Reading a nanobody interface on an AMP-binding protein, one substitution at a time

The target is an AMP-binding protein from Xenorhabdus bovienii, possibly a single domain of it, and the binder is a nanobody. The chosen site poses a mixed chemical problem. Greasy side chains on strands and helices lie close to acidic and basic ones, and a strand edge offers backbone groups that want hydrogen bonds. A binder has to cover the greasy surface while giving the charges and the backbone suitable partners. Everything described here is computed, not measured: both the structures and the judgements of binding come from modelled complexes.

Target sequence: SVLRENYQQQHHKPMPVNTLIALYLDRSLEMVISILAVLKAGGAYVPISPEYPPERVDFILQDSQTPCILTQQRYLAALAEYTRSLSDRPILIAAD
Starting nanobody sequence: EVQLVESGGGLVQAGGSLRLSCVASGITDDDNIMAWYRQPPGNERDWVATILGERTSYADSVKGRFTVSRDNAKNTLYLQMNSLEPEDTATYYCWDLSNLIWGQGTLVTVSS

Residues are numbered sequentially along each chain as shown, not by an antibody scheme. In the starting model, the third binding loop (CDR3) brings Trp95, Leu97 and Leu100 to the target's greasy patch around Cys68, Ile91 and Ile93 and to nearby Met15 and Pro67. In the second loop (CDR2), Arg55 pairs with the target's Glu30, while Thr50 and Ser57 hydrogen-bond to the backbone of the target's Ala94. This design is the first parent.

The first variant puts threonine in place of Trp95, in CDR3. It ranks far lower than the parent, which is kept. Trp95 lies against the target's Cys68, Ile91 and Ile93; with threonine, the model no longer finds a binding arrangement it can trust. Threonine is smaller, more polar and not aromatic, so it probably covers too little of this greasy patch.

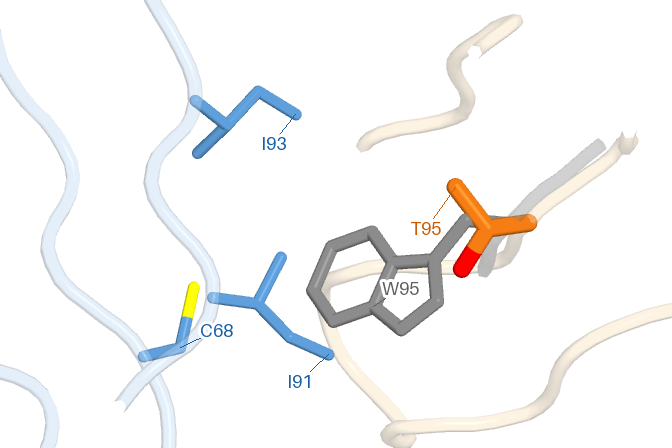
Threonine (orange) in place of Trp95 (gray), laid onto the earlier design's pose, with the target's Cys68, Ile91 and Ile93 in blue. In every panel, a dashed line is a polar contact in that particular model; the discussion ignores those that don't recur across predictions.

Next comes asparagine in place of Leu100, near the end of CDR3. This variant also ranks far lower, and the parent stays. Leu100 rests on the target's Met15 and Pro67, and the asparagine version yields no dependable pose. A likely reason is polarity: asparagine's amide gains little beside two nonpolar side chains.

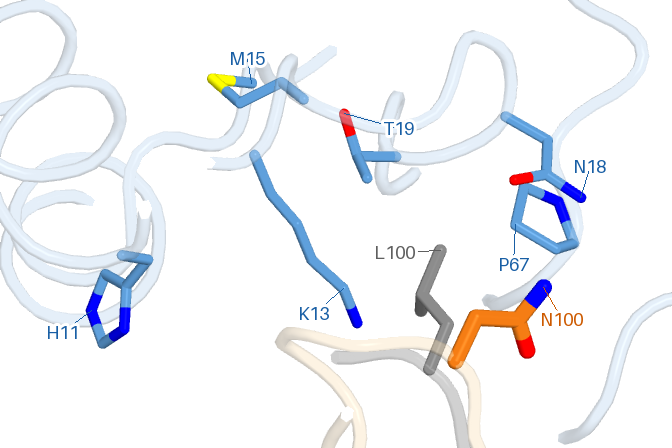
Asparagine in place of Leu100, with the target's His11, Lys13, Met15, Asn18, Thr19 and Pro67.

In CDR2, the next substitution is threonine in place of Tyr58. The variant ranks higher and becomes the new parent. Before and after, residue 58 makes the same contact, a hydrogen bond from its own backbone to the target's Gln73. Since the side chain takes no part in that bond, the listed contacts do not explain the gain.

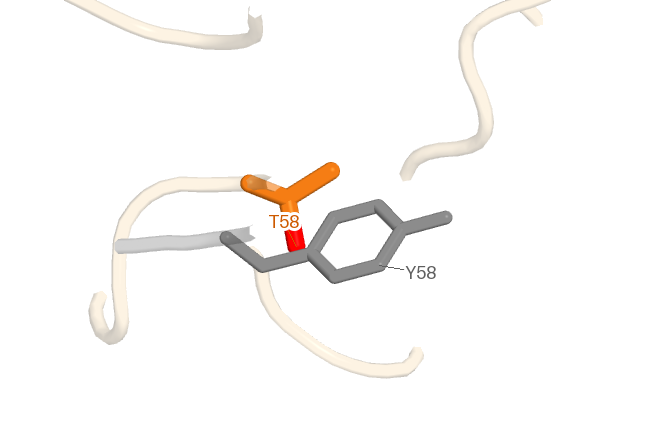
Threonine in place of Tyr58, where no target residue is close enough to be drawn.

With Thr58 in place, the following variant carries phenylalanine in place of Leu100. It ranks level with the parent and is not carried forward. In this parent Leu100 touches the target's Pro67; phenylalanine keeps that contact and also reaches Cys68 and Ile91. The larger aromatic ring evidently fits among nonpolar neighbors, but the contacts do not show why the added reach brings no predicted benefit.

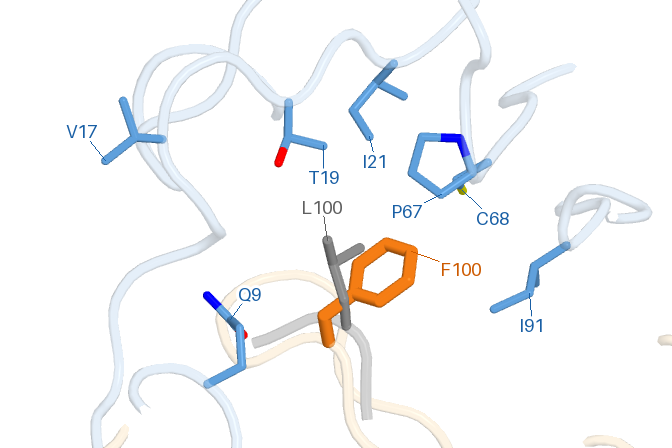
Phenylalanine in place of Leu100, with the target's Gln9, Val17, Thr19, Ile21, Pro67, Cys68 and Ile91.

Another CDR3 variant has proline in place of Leu97. It ranks far lower, so the parent is unchanged. Leu97 sits against the target's Cys68, and with proline the model loses its confident placement. Proline is nonpolar too, so greasiness alone is not the issue; its smaller, rigid ring may suit neither the contact nor the loop.

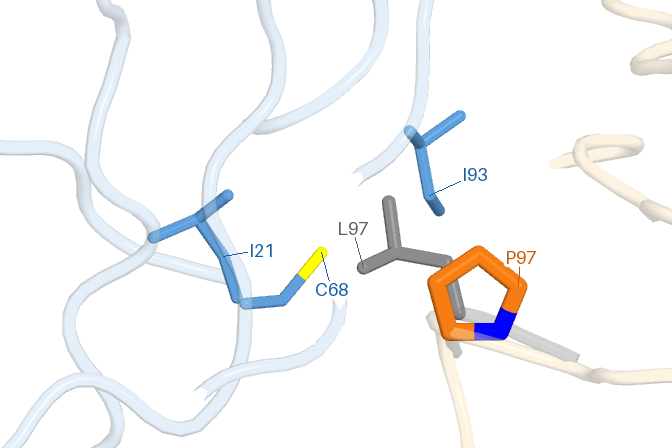
Proline in place of Leu97, laid onto the earlier design's pose, with the target's Ile21, Cys68 and Ile93.

Back at position 58, the next variant tests glutamine in place of Thr58. The two rank about the same, and threonine is retained. The backbone hydrogen bond to the target's Gln73 is present with either residue. That makes the tie unsurprising: the side chain changes in size and polarity, but the recorded contact does not depend on it.

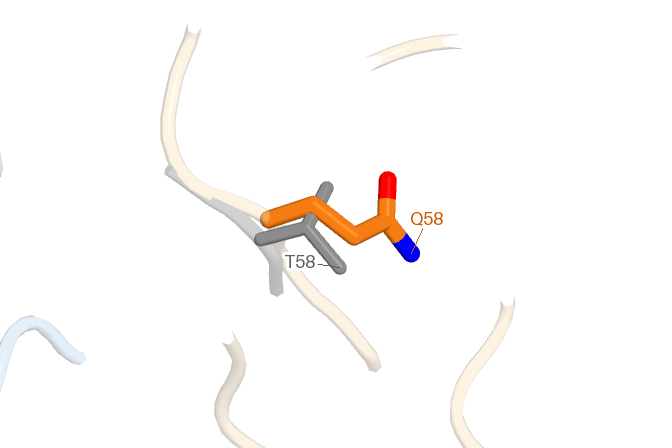
Glutamine in place of Thr58, where no target residue is close enough to be drawn.

One position along, still in CDR2, the substitution is valine in place of Ala59. This variant ranks higher and becomes the parent, now carrying Thr58 and Val59. Alanine only grazes the target's Gln73, and so does valine. The larger nonpolar side chain may help in some way, but the contact list does not show how.

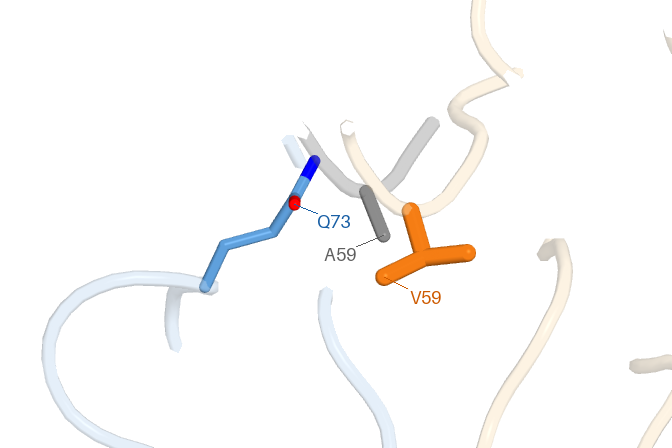
Valine in place of Ala59, with the target's Gln73.

The next variant has aspartate in place of Ser98, in CDR3. It ranks far lower, and the parent is kept. Ser98 shares a backbone-to-backbone hydrogen bond with the target's Met15, whereas the aspartate version gives no reliable pose. The new negative charge probably sits poorly beside nonpolar Met15.

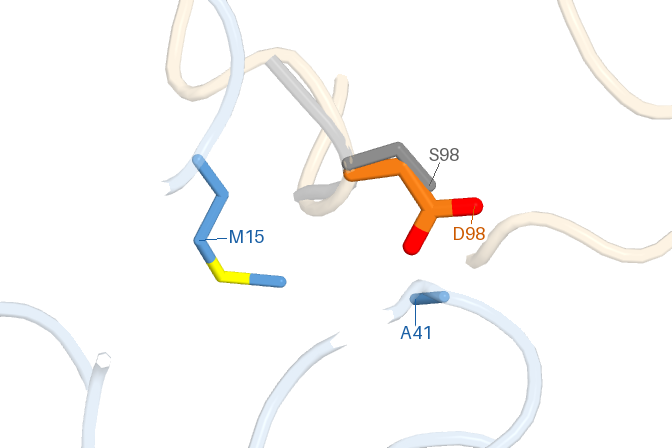
Aspartate in place of Ser98, laid onto the earlier design's pose, with the target's Met15 and Ala41.

At position 59 again, the variant has leucine in place of Val59. It ranks higher, and leucine is carried forward alongside Thr58. Residue 59 itself still has only a glancing contact with the target's Gln73, but the modelled pose shifts. Asp60 gains an additional hydrogen bond to Gln73, while Trp47 gives up its contact with the target's Leu76. The new polar contact may account for part of the gain, though the shift makes any single cause uncertain.

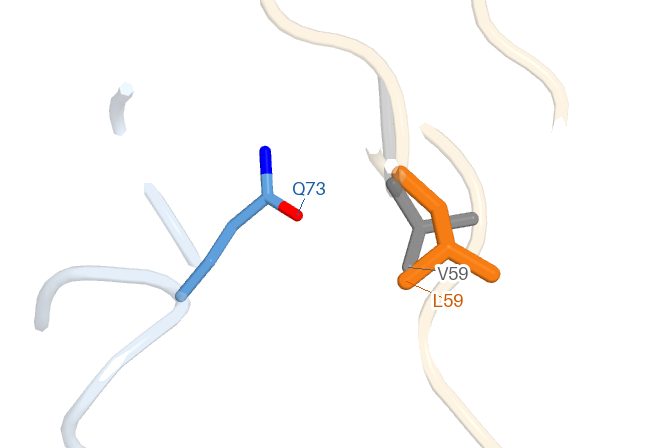
Leucine in place of Val59, with the old binder laid onto the new pose and the target's Gln73 drawn.

On this parent, leucine in place of Ser98 gives a variant that ranks about level, and serine stays. Ser98 lightly touches the target's Pro14, Met15 and Ala41. Leucine settles against Ile21, Ala41, Gly42 and Gly43 instead. A nonpolar side chain seems compatible with these neighbors, yet the extra burial does not translate into a better predicted rank, and the contacts leave that unexplained.

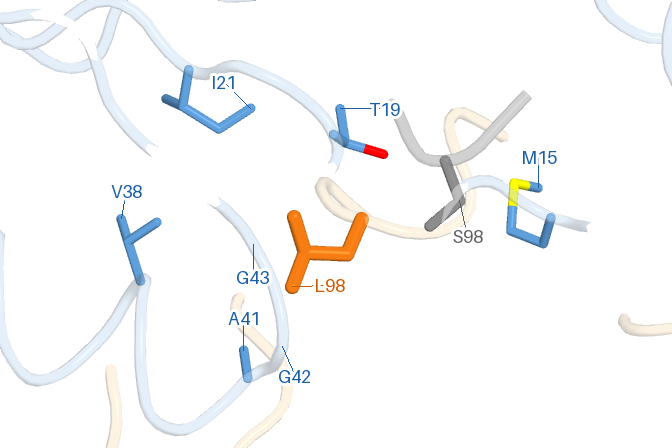
Leucine in place of Ser98, with the target's Met15, Thr19, Ile21, Val38, Ala41, Gly42 and Gly43.

The next variant carries tyrosine in place of Leu100. It ranks far lower than the parent, which remains in use. Leu100 lies on the target's Met15 and Pro67; the tyrosine version has no pose the model supports. Phenylalanine was tolerated here on an earlier parent, so tyrosine's polar hydroxyl, rather than its aromatic ring, is the likelier problem.

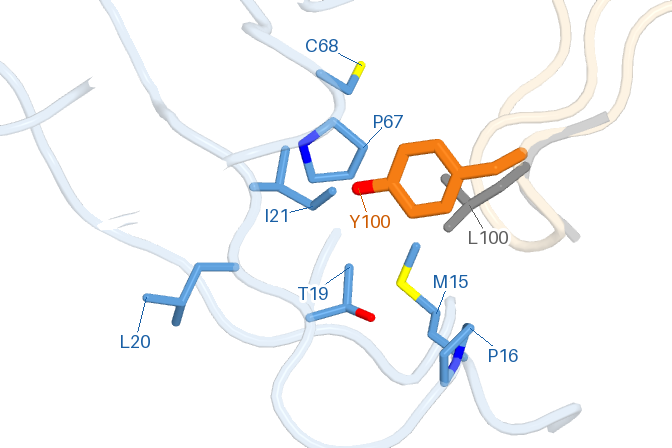
Tyrosine in place of Leu100, laid onto the earlier design's pose, with the target's Met15, Pro16, Thr19, Leu20, Ile21, Pro67 and Cys68.

Tyrosine in place of Leu59 is the next CDR2 substitution. The variant ranks lower, and Leu59 is kept. Tyrosine still only brushes the target's Gln73. Elsewhere, Asp31 gains a salt bridge with the target's Lys40 and Trp47 regains Leu76, but Asp60 loses its additional hydrogen bond to Gln73. That loss may matter, although the gains pull the other way and the contacts alone do not settle the question.

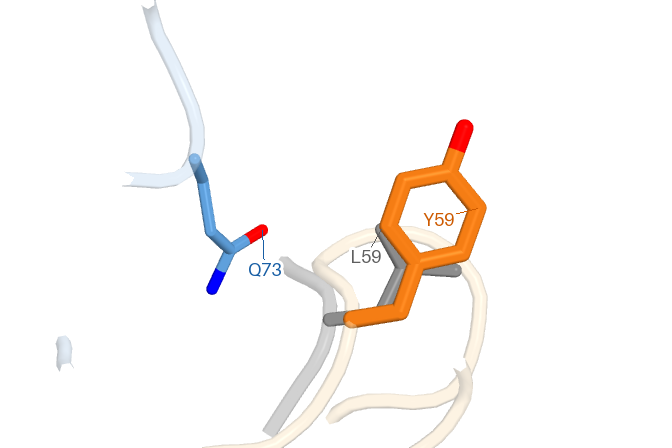
Tyrosine in place of Leu59, with the target's Gln73.

Also in CDR2, a variant has isoleucine in place of Arg55. It ranks far lower, leaving the parent as it was. Arg55 forms a salt bridge with the target's Glu30 and lies along the target's Ile33. Isoleucine keeps the greasy contact but cannot make the ionic one, so the lost charge pairing is the probable cause.

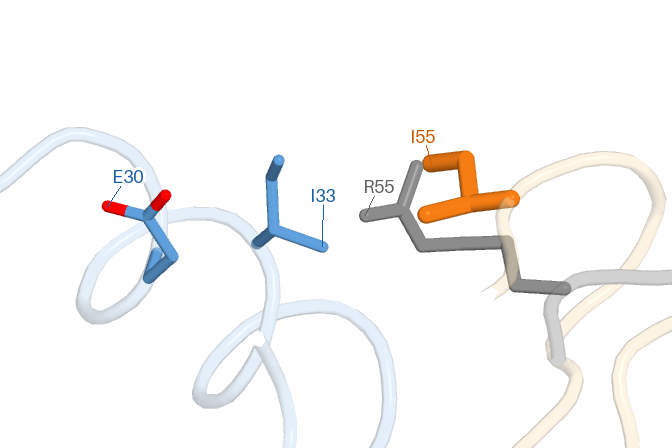
Isoleucine in place of Arg55, with the target's Glu30 and Ile33.

The same position is then tested with glutamate in place of Arg55. This variant ranks far lower, and arginine stays. The salt bridge to the target's Glu30 disappears, and only a faint contact with the target's Ile33 is left. Reversing the charge places two negative side chains in the same neighborhood, where they should repel each other.

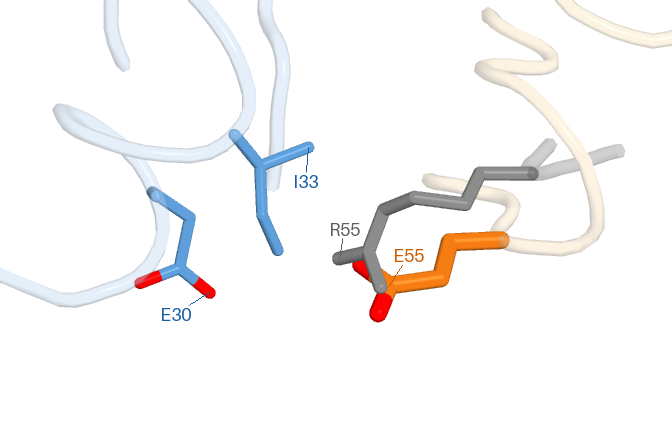
Glutamate in place of Arg55, with the target's Glu30 and Ile33.

In CDR1, the substitution is glutamate in place of Asp29. The variant and its parent rank about equally, so aspartate is kept. Asp29 has no lasting contact with the target, and glutamate merely skims Lys40. The charge is unchanged and the side chain only slightly longer, which fits the small effect.

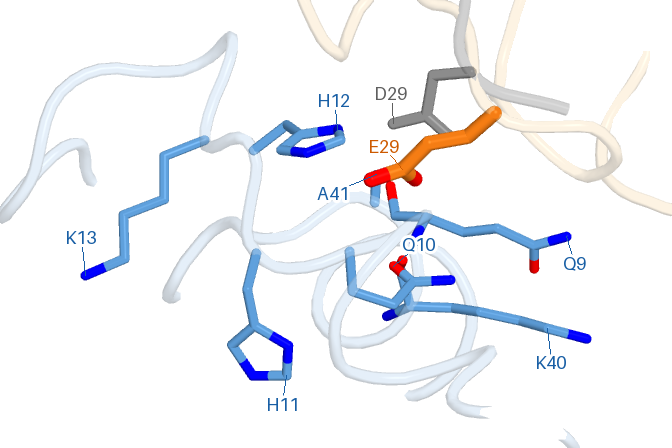
Glutamate in place of Asp29, with the target's Gln9, Gln10, His11, His12, Lys13, Lys40 and Ala41.

Valine in place of Arg55 follows. It ranks far lower than the parent, which is retained. The arginine contacts with the target's Glu30 and Ile33 are replaced by no trustworthy arrangement at all. Like isoleucine, valine has no positive charge to offer Glu30, and that is again the plausible reason.

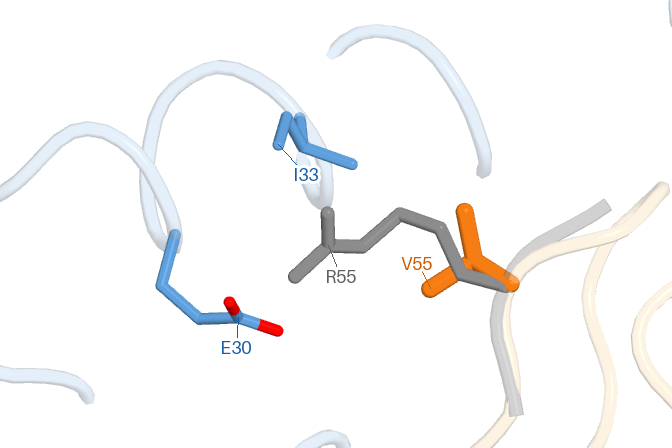
Valine in place of Arg55, laid onto the earlier design's pose, with the target's Glu30 and Ile33.

The next variant has isoleucine in place of Trp95. It ranks far lower, and tryptophan remains. In this parent Trp95 covers the target's Ile91 and Ile93; with isoleucine the model cannot place the binder with confidence. Isoleucine is greasy, as threonine is not, so the shared shortfall is more likely tryptophan's size and broad aromatic surface.

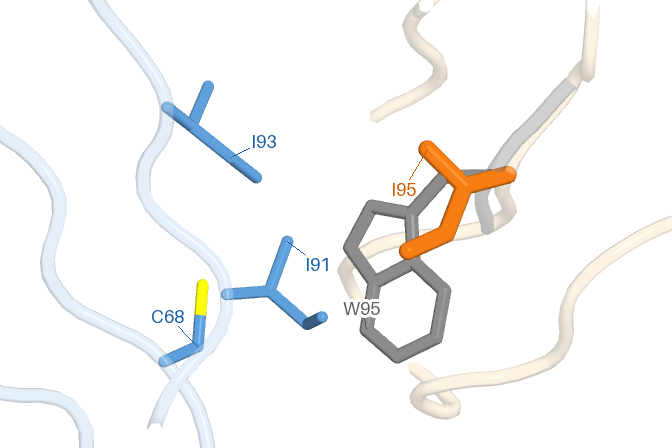
Isoleucine in place of Trp95, laid onto the earlier design's pose, with the target's Cys68, Ile91 and Ile93.

That was the last trial. The best design overall is the parent carrying Thr58 and Leu59, and it ranks far higher than the starting nanobody.

Final nanobody sequence: EVQLVESGGGLVQAGGSLRLSCVASGITDDDNIMAWYRQPPGNERDWVATILGERTSTLDSVKGRFTVSRDNAKNTLYLQMNSLEPEDTATYYCWDLSNLIWGQGTLVTVSS

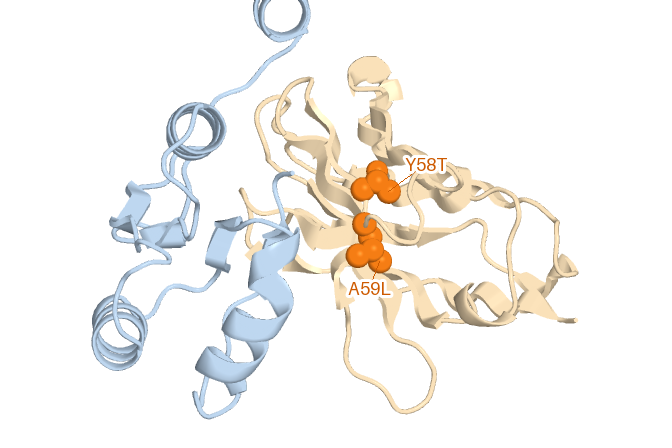
The whole final complex, with the target in pale blue, the binder in pale orange and the side chains that differ from the start as orange spheres.

Taken together, the predictions favor a binder that meets this target with a greasy CDR3 and a positively charged point in CDR2. Position 95 calls for tryptophan, set against the target's Ile91 and Ile93; neither a small polar residue nor a smaller greasy one replaces it. Position 100, near Met15 and Pro67, favors a nonpolar side chain: leucine and phenylalanine rank alike, while asparagine and tyrosine fall far behind. Leucine suits position 97 and proline does not, though no other residue was tried there. Position 98 accepts serine or leucine but not aspartate.

In CDR2, position 55 needs arginine's positive charge opposite the target's Glu30. Greasy replacements and a negative one all rank far lower, even where contact with the target's Ile33 survives. Position 58 meets the target through its backbone, so its side chain has some freedom, with threonine and glutamine level and both favored over the original tyrosine. At position 59 the predictions prefer leucine to valine and valine to alanine, with tyrosine below leucine; a mid-sized aliphatic side chain looks best, for reasons the contacts only partly reveal.

Other contacts in the final model deserve care, although no substitution tested them. Glu44 pairs with the target's Arg84 and Arg89, Thr50 and Ser57 hydrogen-bond to the backbone of Ala94, and Tyr37 does the same with Leu92. The safest reading is to keep these polar partners, keep the CDR3 surface broad and greasy, and avoid placing polar groups or unpaired charges against the nonpolar patch.